The target is the Toprim domain of recombination protein RecR from Pseudomonas aeruginosa.

Target sequence (its residues carry no chain prefix below): SLLCVVEGPLDVFAVEQTGYRGRYFVLKGHLSPLDGLGPEAIGIPELEARIRDGAFSEVILATNPTVEGEATAHYIAQLLAGRGLTLSRIAHGVP

Starting antibody Fv (heavy chain HC and light chain LC, each numbered sequentially): VH: QVQLVQSGAEVKKPGSSVKVSCKASGGTFSRDTIHWVRQAPGQGLEWIGRIILSRGKINYNQKFKGRATITADKSTSTAYMELSSLRSEDTAVYYCARDDLLILFAMAYWGQGTLVTVSS VL: QIQLTQSPSSLSASVGDRVTITCSASSSIDNLYWYQQKPGKAPKAWIYYGKILLSGVPSRFSGSGSGTDYTLTISSLQPEDFATYYCQQEGPKYTTFGGGTKVEIK

The predicted pose of the binder on its target:
């Protein structure tokens, strides 16, 4: 099964408009050193637990097409590498 | 490749001011955060402040508020830190440092340092 | 404002030793950084988010911890590892450094 990771609740709406009908994990934003927002602040440990406890075959990193969104996707990809998951990156248009 | 090149060493009298420059090359300066950090002889690192160019925002360590002024000139990709009312305790190496947002590192790249000596 | 307390302030060790340096925060954080500084040189970025090594950092280095307690470990000390190590935390209005831990040849 598929898990789609987004930065916030409004992004679920945007991804659903593409026809995606899988499961979501909604982060509490993006990683931001300047704002003091690290992995715990945005829910990454909870994401790891969800993946460990779930039966997902693919994780789609759908954070925003911003520097922060790309950096967050990169961090999560490094974190999840080597776990037998297919990791993919999509960027959706968000103002 | 990112480089930060600082102005040369300075010798100053107490009560005067010093302005240290930090010229950035490589990357996109207008999106940088430039920190200023000093290190007195034999001492640890002390944060002075930062300029967040993408947000037009400056933060100062309260210890230096009123004496330190951080500015930048986007046309020359240069950040500046001016410290006024110098005292002998301000003798230190002054560093600029720049973030790397792609690896989420706050002070990924550092200038070579500028020695400022304050003596009467 | 977050305070960072490093311990020990200095240590003497031999090549091949396992070295452990701690950094304690006054309140819970998740954005701790480590830097290596050699005498006469600028600090070098080393570890971010408490545990991820920058490219080029030898695998004998590791970072661990969460909340208020973070550790930098060198599994087998090498001659080039004699340096001062600083922890640092980036906040929304302030940045804080620990006091440093100097690792010296015994």
């Amino acid at each position: 099964s598929l898990l789609c990771v987004v930065e916030g609740p409004l992004d679920v709406f945007a991804v659903e408009q593409t026809g995606y009908r899988g499961r979501y994990f909604v982060l509490k934003g993006h990683l931001s050193p300047l704002d003091g927002l690290g992995p715990e602040a945005i829910g990454i440990p909870e994401l790891e637990a969800r993946i460990r406890d779930g039966a997902f075959s693919e994780v789609i990193l759908a954070t925003n097409p911003t520097v922060e969104g790309e950096a967050t996707a990169h961090y999560i990809a490094q974190l999840l590498a080597g776990r037998g998951l297919t990791l993919s990156r999509i960027a959706h248009g968000v103002p | 490749q990112v480089q930060l090149v600082q102005s040369g060493a300075e010798v100053k009298k107490p009560g005067s001011s010093v302005k240290v420059s930090c010229k950035a090359s490589g990357g996109t300066f207008s999106r940088d955060t430039i920190h200023w950090v000093r290190q007195a002889p034999g001492q640890g690192l002390e944060w002075i402040g930062r300029i967040i160019l993408s947000r037009g925002k400056i933060n100062y360590n309260q210890k230096f508020k009123g004496r330190a002024t951080i500015t930048a000139d986007k046309s020359t990709s240069t950040a500046y830190m001016e410290l006024s009312s110098l005292r002998s305790e301000d003798t230190a190496v002054y560093y600029c440092a720049r973030d790397d947002l792609l690896i989420l590192f706050a002070m990924a790249y550092w200038g070579q340092g500028t020695l400022v000596t304050v003596s009467s | 404002q977050i305070q960072l307390t490093q311990s020990p302030s200095s240590l003497s060790a031999s090549v091949g030793d396992r070295v452990t340096i701690t950094c304690s925060a006054s309140s819970s954080i998740d954005n701790l950084y480590w830097y290596q500084q050699k005498p006469g040189k600028a600090p070098k970025a080393w570890i971010y988010y408490g545990k991820i090594l920058l490219s080029g950092v030898p695998s004998r280095f590791s970072g661990s911890g969460s909340g208020t307690d973070y550790t930098l470990t060198i599994s087998s000390l090498q001659p080039e590892d004699f340096a001062t190590y600083y922890c640092q935390q980036e906040g929304p209005k302030y940045t804080t450094f620990g006091g440093g831990t100097k690792v010296e040849i015994k």

All structures and binding outcomes here are computer predictions, not measurements.

Step 1 combines HC Ala108→Asp, LC Ile29→Val and LC Asn31→Ile. The alanine makes no lasting contact, the isoleucine grazes target Glu40, and the asparagine grazes Pro33 and Gly36. Predicted verdict: a gain, and this becomes the parent. LC Ile31 packs against Pro33, Gly36 and Gly38, suggesting that this stretch suits a nonpolar partner, though the substitution is not tested alone. Elsewhere, LC Lys51 gains a salt bridge to Glu48.

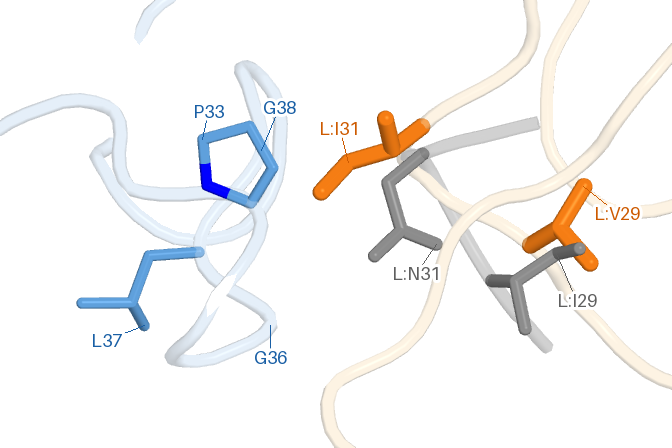
LC Asn31→Ile and Ile29→Val with target Pro33, Gly36 and Gly38; old side chains are gray, new ones orange and target residues blue. Each close-up shows one of several predicted models, with close polar atoms joined by dashes; the discussion ignores those that don't recur across predictions.

Step 2 pairs HC Asp99→Ile, at a noncontacting position, with LC Asp30→Asn. LC Asp30 hydrogen-bonds to the backbone of Gly38, Glu40 and Ala41. The variant loses predicted affinity. LC Asn30 bonds only to the Gly36 backbone. A carboxylate probably accepts several backbone hydrogen bonds better than an amide does, despite the nearby negative charge of Glu40.

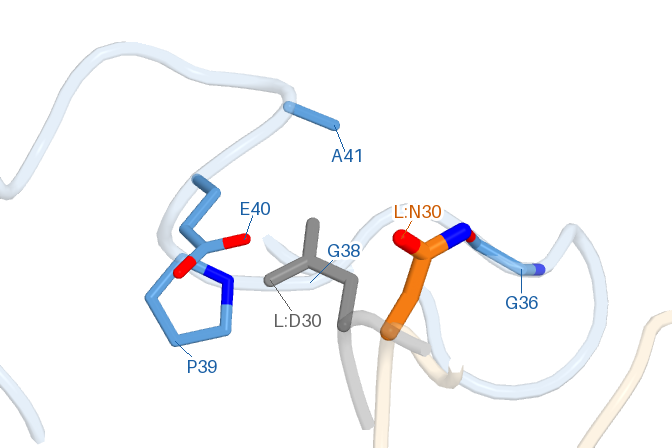
LC Asp30→Asn with target Gly36, Gly38, Glu40 and Ala41.

Step 3 makes HC Ile52→Tyr, HC Phe105→Tyr and LC Ile31→Leu. HC Ile52 rests on Leu34, and the other two meet Pro33. In this variant, modelled recognition is far poorer. No reliable binding arrangement emerges, so contacts cannot identify the cause.

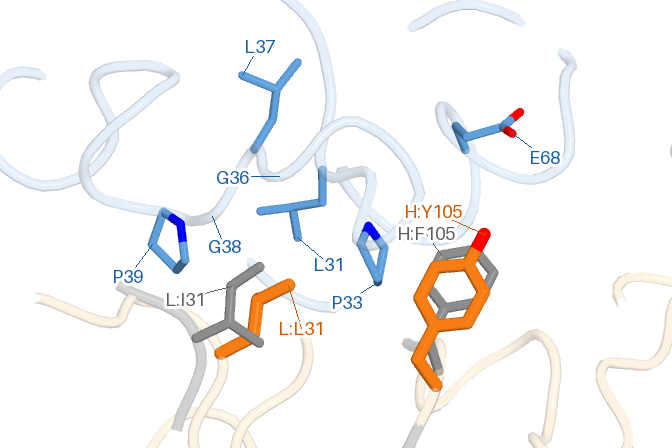
LC Ile31→Leu and HC Phe105→Tyr with target Leu31, Pro33 and Gly36.

Step 4 introduces HC Thr33→Ile, HC Phe105→Trp and LC Ile52→Tyr. The old residues respectively graze Leu34, touch Pro33, and cover Tyr75, Gln78 and Leu79. In the parent, this set seems strongly unfavorable to predicted binding. All three positions keep or extend their packing, but the Glu48 salt bridge and contacts with Gly36 and Pro39 disappear. The added bulk may displace neighboring side chains.

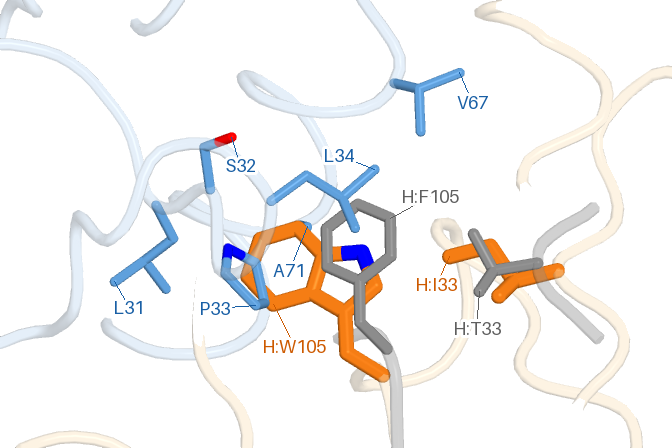
HC Phe105→Trp and Thr33→Ile with target Pro33, Leu34 and Ala71.

Step 5 tries HC Ile52→Trp and HC Arg55→Tyr. Both old residues touch Leu34, and the arginine forms a salt bridge with Asp35. Basically, the pair pushes computed binding sharply downward. The antibody cannot be placed with confidence, possibly because it loses a charge partner for Asp35 and crowds Leu34.

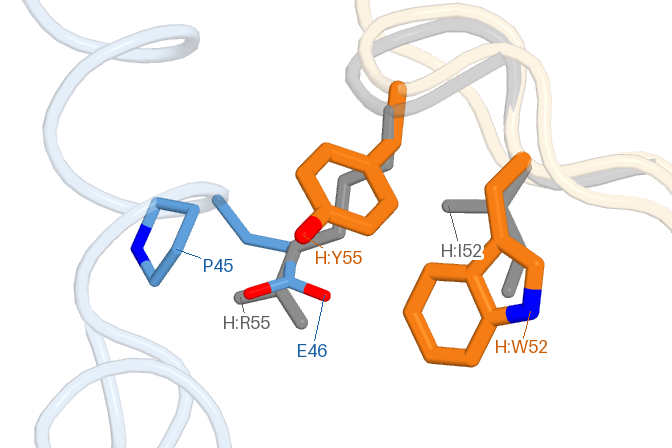
HC Arg55→Tyr and Ile52→Trp with target Pro45 and Glu46, the old binder overlaid on the new pose.

Step 6 makes HC Ser54→Ile and LC Glu90→Val. The serine has no stable partner, while the glutamate lies against Pro33. Seemingly, predicted affinity is higher than the parent's, and both substitutions carry forward. HC Ile54 stays out of contact, LC Val90 only skims Pro33, and LC Ile31 adds Leu37. Removing a charge beside a nonpolar ring may help.

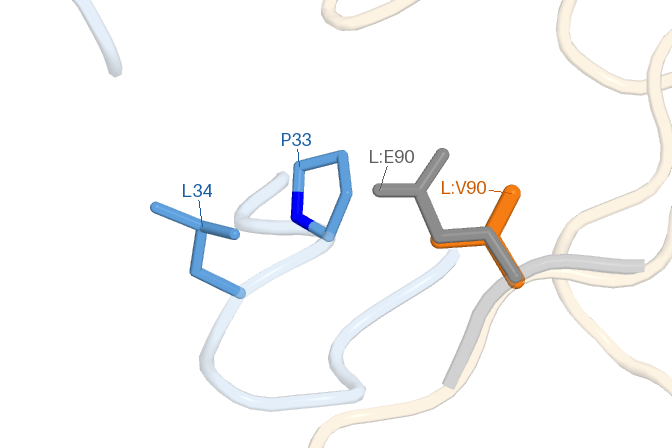
LC Glu90→Val with target Pro33 and Leu34.

Step 7 tests HC Thr28→Asn and HC Thr33→Val. Only the latter threonine reaches the target, brushing Leu34. Predicted verdict: about neutral, so the parent stays. Neither new residue holds a contact, consistent with these threonines contributing little.

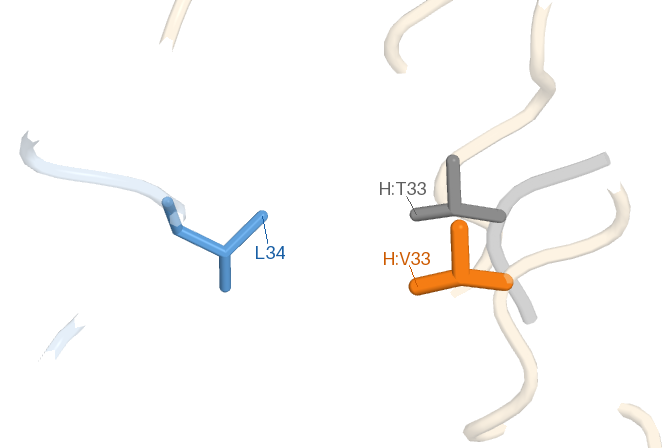
HC Thr33→Val with target Leu34.

Step 8 combines HC Thr33→Phe and LC Lys51→Tyr. The threonine brushes Leu34, and in this parent the lysine only skims Glu48, Tyr75 and Leu79. The variant loses a great deal of predicted affinity. HC Phe33 packs against Leu34 and LC Tyr51 hydrogen-bonds to Tyr75, but the Asp35 salt bridge breaks and LC Ile31 leaves Gly36 and Leu37. Those losses probably outweigh the new contacts.

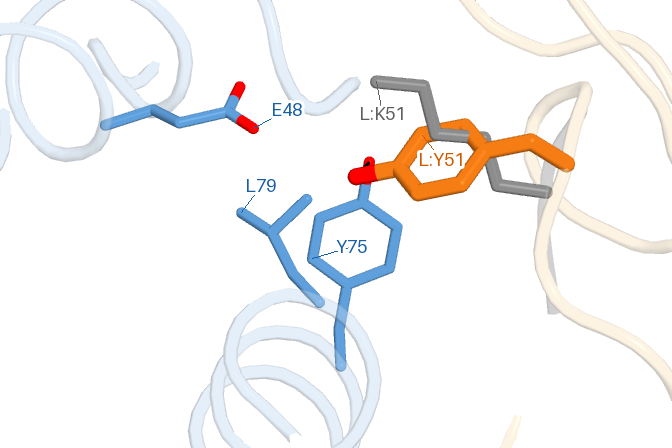
LC Lys51→Tyr with target Glu48, Tyr75 and Leu79.

Step 9 makes LC Asp30→Gln and LC Lys51→Val, replacing the backbone-binding aspartate and the same lysine. Here, computed recognition is much poorer. LC Gln30 keeps only the Gly38 bond, LC Val51 grazes Tyr75, and HC Arg55 trades Asp35 for Glu68. As with asparagine, a neutral amide appears unable to reproduce the aspartate's bonds.

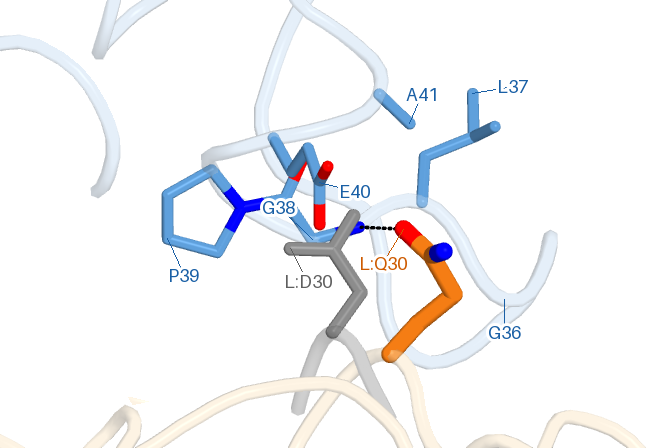
LC Asp30→Gln with target Gly38, Glu40 and Ala41.

Step 10 introduces HC Leu102→Arg, LC Ile31→Leu and LC Ile52→Met. The old residues respectively touch Val67, the Pro33–Gly38 stretch, and Tyr75 with Gln78. The combination seems unfavorable to modelled binding. Each replacement keeps those partners, so the cause is unclear. Indirect losses may matter: HC Phe105 leaves Pro33, and framework residue LC Tyr48 loses its hydrogen bond to His74.

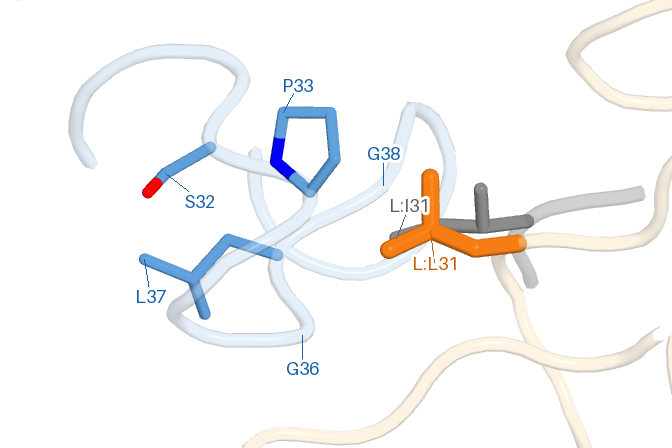
LC Ile31→Leu with target Pro33, Gly36, Leu37 and Gly38.

Step 11 tries HC Arg55→Trp, LC Gly91→Ile and LC Pro92→Gln. The arginine holds Leu34 and Asp35, the glycine skims Pro33, and the proline lies against Asp35 and Gly36. In short, these push predicted binding far downward. There is no dependable complex to inspect, although, as in step 5, Asp35's positive partner is gone.

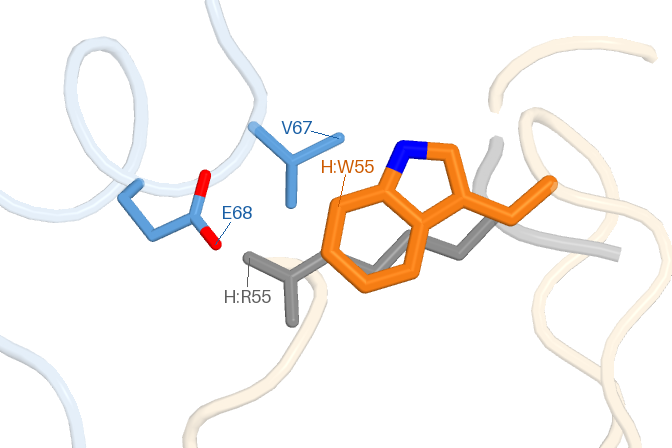
HC Arg55→Trp with target Val67 and Glu68, the old binder overlaid on the new pose.

Step 12 makes LC Asp30→Lys, LC Tyr48→Asn and LC Pro92→Leu. The old residues respectively engage the Gly38–Ala41 backbone, His74, and Asp35 with Gly36. Computed affinity appears far lower than the parent's. LC Lys30 makes only glancing contacts, LC Asn48 makes no stable ones, and LC Leu92 keeps just Asp35. Lysine's side chain cannot accept hydrogen bonds, which likely contributes.

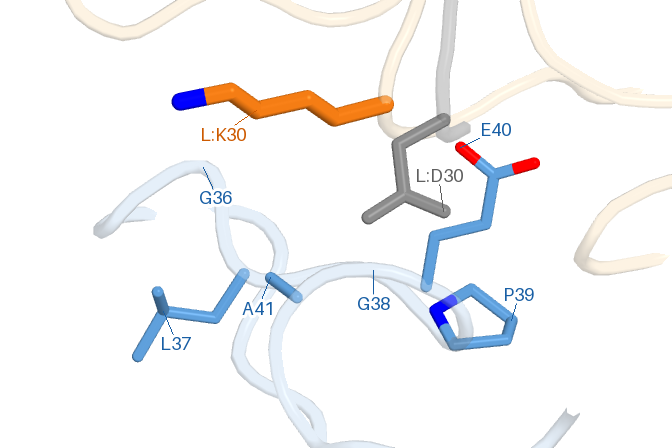
LC Asp30→Lys with target Gly38, Pro39, Glu40 and Ala41.

Step 13 pairs LC Ile31→Asn with LC Thr95→Ile. The isoleucine covers Pro33, Gly36, Leu37 and Gly38, while the threonine has no lasting contact. Predicted verdict: a loss. LC Asn31 retains only Pro33 and LC Ile95 stays off the target, supporting the idea that the isoleucine's nonpolar packing matters.

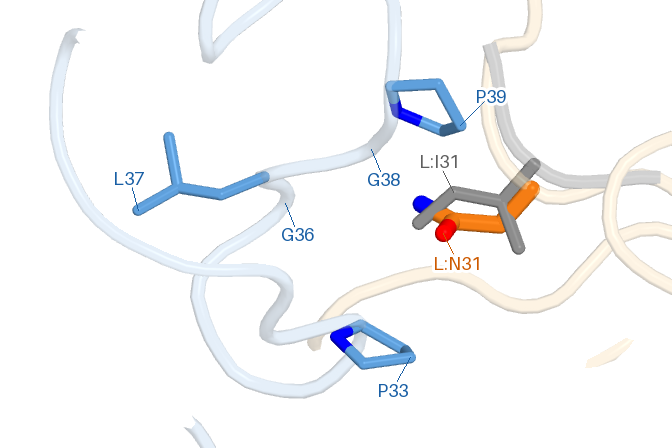
LC Ile31→Asn with target Pro33, Gly36, Leu37 and Gly38.

Step 14 combines HC Ile52→Trp, LC Ser28→Arg and LC Pro92→Ser. The isoleucine touches Leu34, the serine grazes Glu40, and the proline meets Asp35 and Gly36. This variant loses modelled affinity. HC Trp52 keeps Leu34, LC Arg28 pairs with Glu40, and LC Ser92 forms a backbone-to-backbone hydrogen bond with Pro33. However, HC Arg55 moves from Asp35 to Glu68 and LC Ile31 loses Gly36 and Leu37, apparently a poor exchange.

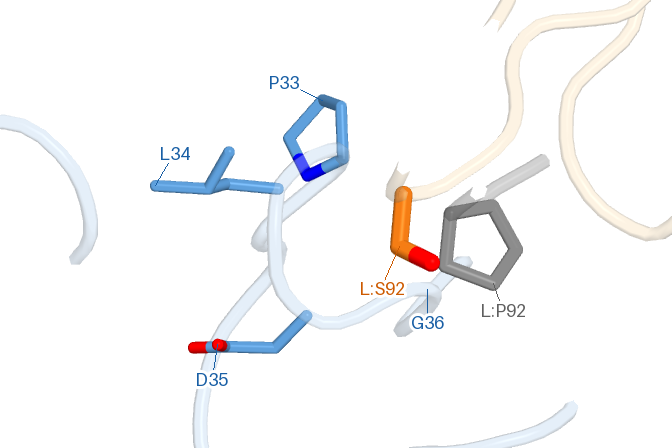
LC Pro92→Ser with target Pro33, Leu34, Asp35 and Gly36.

Step 15 introduces HC Phe105→Ile, LC Ile52→Trp and LC Pro92→Tyr. The phenylalanine touches Pro33 and Ala71, the isoleucine Tyr75 and Gln78, and the proline Asp35 and Gly36. In this variant, predicted recognition is poorer. LC Trp52 adds Leu79, but HC Ile105 falls out of contact, LC Tyr92 misses Gly36, and the His74 bond disappears. Isoleucine may be too short to replace the phenyl ring.

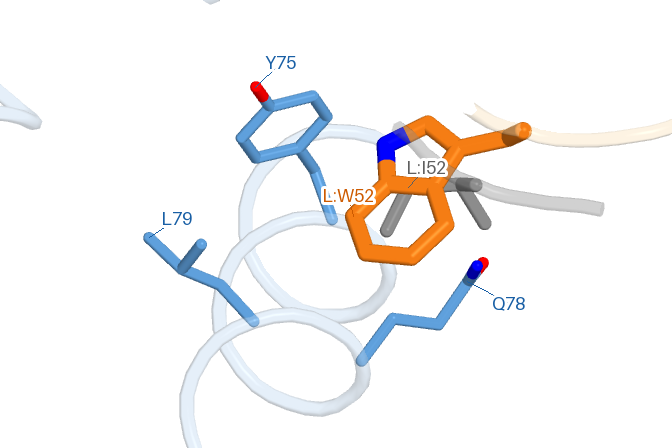
LC Ile52→Trp with target Tyr75, Gln78 and Leu79.

Step 16 tries HC Thr33→Val, HC Phe105→Pro and LC Ile31→Phe, replacing a light contact with Leu34 and two side chains packed against Pro33. Together they seem highly unfavorable to computed binding. The antibody shifts, LC Phe31 reaches target Leu31 and Ser32, neither HC replacement holds a contact, and LC Asp30 loses its bonds to Gly38 and Glu40. Since HC Val33 is tolerated in step 7, the other two substitutions are likelier causes.

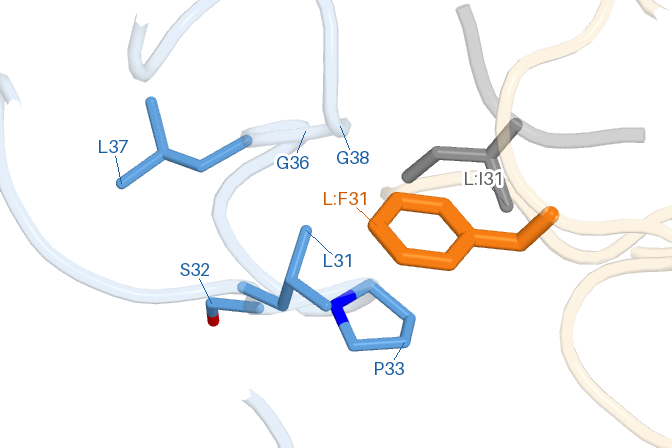
LC Ile31→Phe with target Leu31, Ser32, Pro33 and Gly38.

Step 17 makes HC Gly56→Asp, HC Asp99→Ser and HC Leu104→Gly, none at a position in stable contact with the target. Basically, the set nudges predicted binding slightly upward, and it becomes the parent. HC Gly104 skims Pro33, HC Leu102 gains Glu70, and HC Phe105 gains Leu34, while LC Ile31 releases Leu37. Smaller side chains may let the third HC binding loop settle closer.

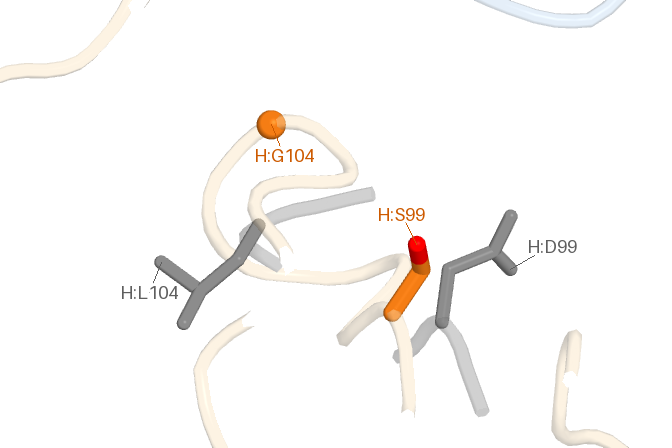
HC Leu104→Gly and Asp99→Ser, with no target residue near enough to draw.

Step 18 combines HC Ile52→Phe, LC Asp30→Tyr and LC Tyr49→Trp. The isoleucine touches Leu34, the aspartate binds the Gly38–Ala41 backbone, and the tyrosine meets target Leu31, Pro39 and Tyr75. Seemingly, predicted affinity is far below the parent's. No trustworthy placement results, so losing the aspartate's bonds is only a plausible explanation.

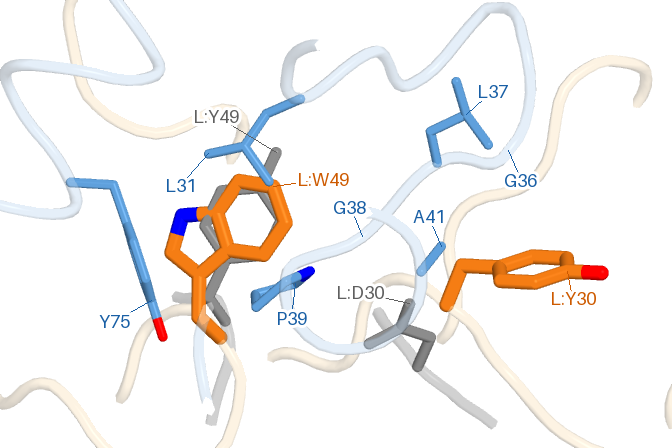
LC Asp30→Tyr and Tyr49→Trp with target Leu31, Gly38, Pro39 and Tyr75.

The best design comes from step 17 and is predicted to bind far better than the start, with a confidently modelled interface. It carries HC Ser54→Ile, Gly56→Asp, Asp99→Ser, Leu104→Gly and Ala108→Asp, plus LC Ile29→Val, Asn31→Ile and Glu90→Val.

Final sequence: VH: QVQLVQSGAEVKKPGSSVKVSCKASGGTFSRDTIHWVRQAPGQGLEWIGRIILIRDKINYNQKFKGRATITADKSTSTAYMELSSLRSEDTAVYYCARSDLLIGFAMDYWGQGTLVTVSS VL: QIQLTQSPSSLSASVGDRVTITCSASSSVDILYWYQQKPGKAPKAWIYYGKILLSGVPSRFSGSGSGTDYTLTISSLQPEDFATYYCQQVGPKYTTFGGGTKVEIK

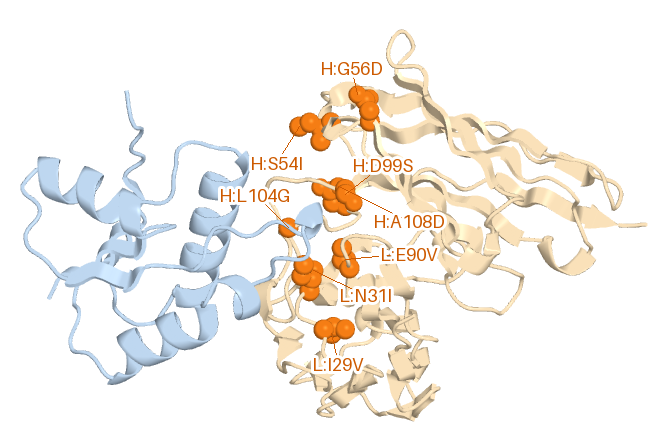
The whole final complex, target pale blue and binder pale orange, with side chains that differ from the start as orange spheres.

The predictions favor a binder that grips the target from Pro33 to Ala41. That means a short carboxylate at LC Asp30 for the backbone, a branched nonpolar LC Ile31 against Pro33 and the glycines, and a positive HC Arg55 for Asp35. Aliphatic HC Ile52, aromatic HC Phe105 and compact LC Pro92 complete the packing. Along the Val67–Leu79 helical face, they favor aliphatic HC Leu101, HC Leu102 and LC Ile52, with LC Tyr48 bonding to His74, LC Tyr49 against Tyr75, and LC Lys51 reaching across to Glu48.

They disfavor replacing LC Asp30 or LC Ile31, giving up the Asp35 salt bridge, and adding aromatic bulk at the interface, even where it creates contacts. Because every step changes several residues, these preferences for individual positions remain inferences.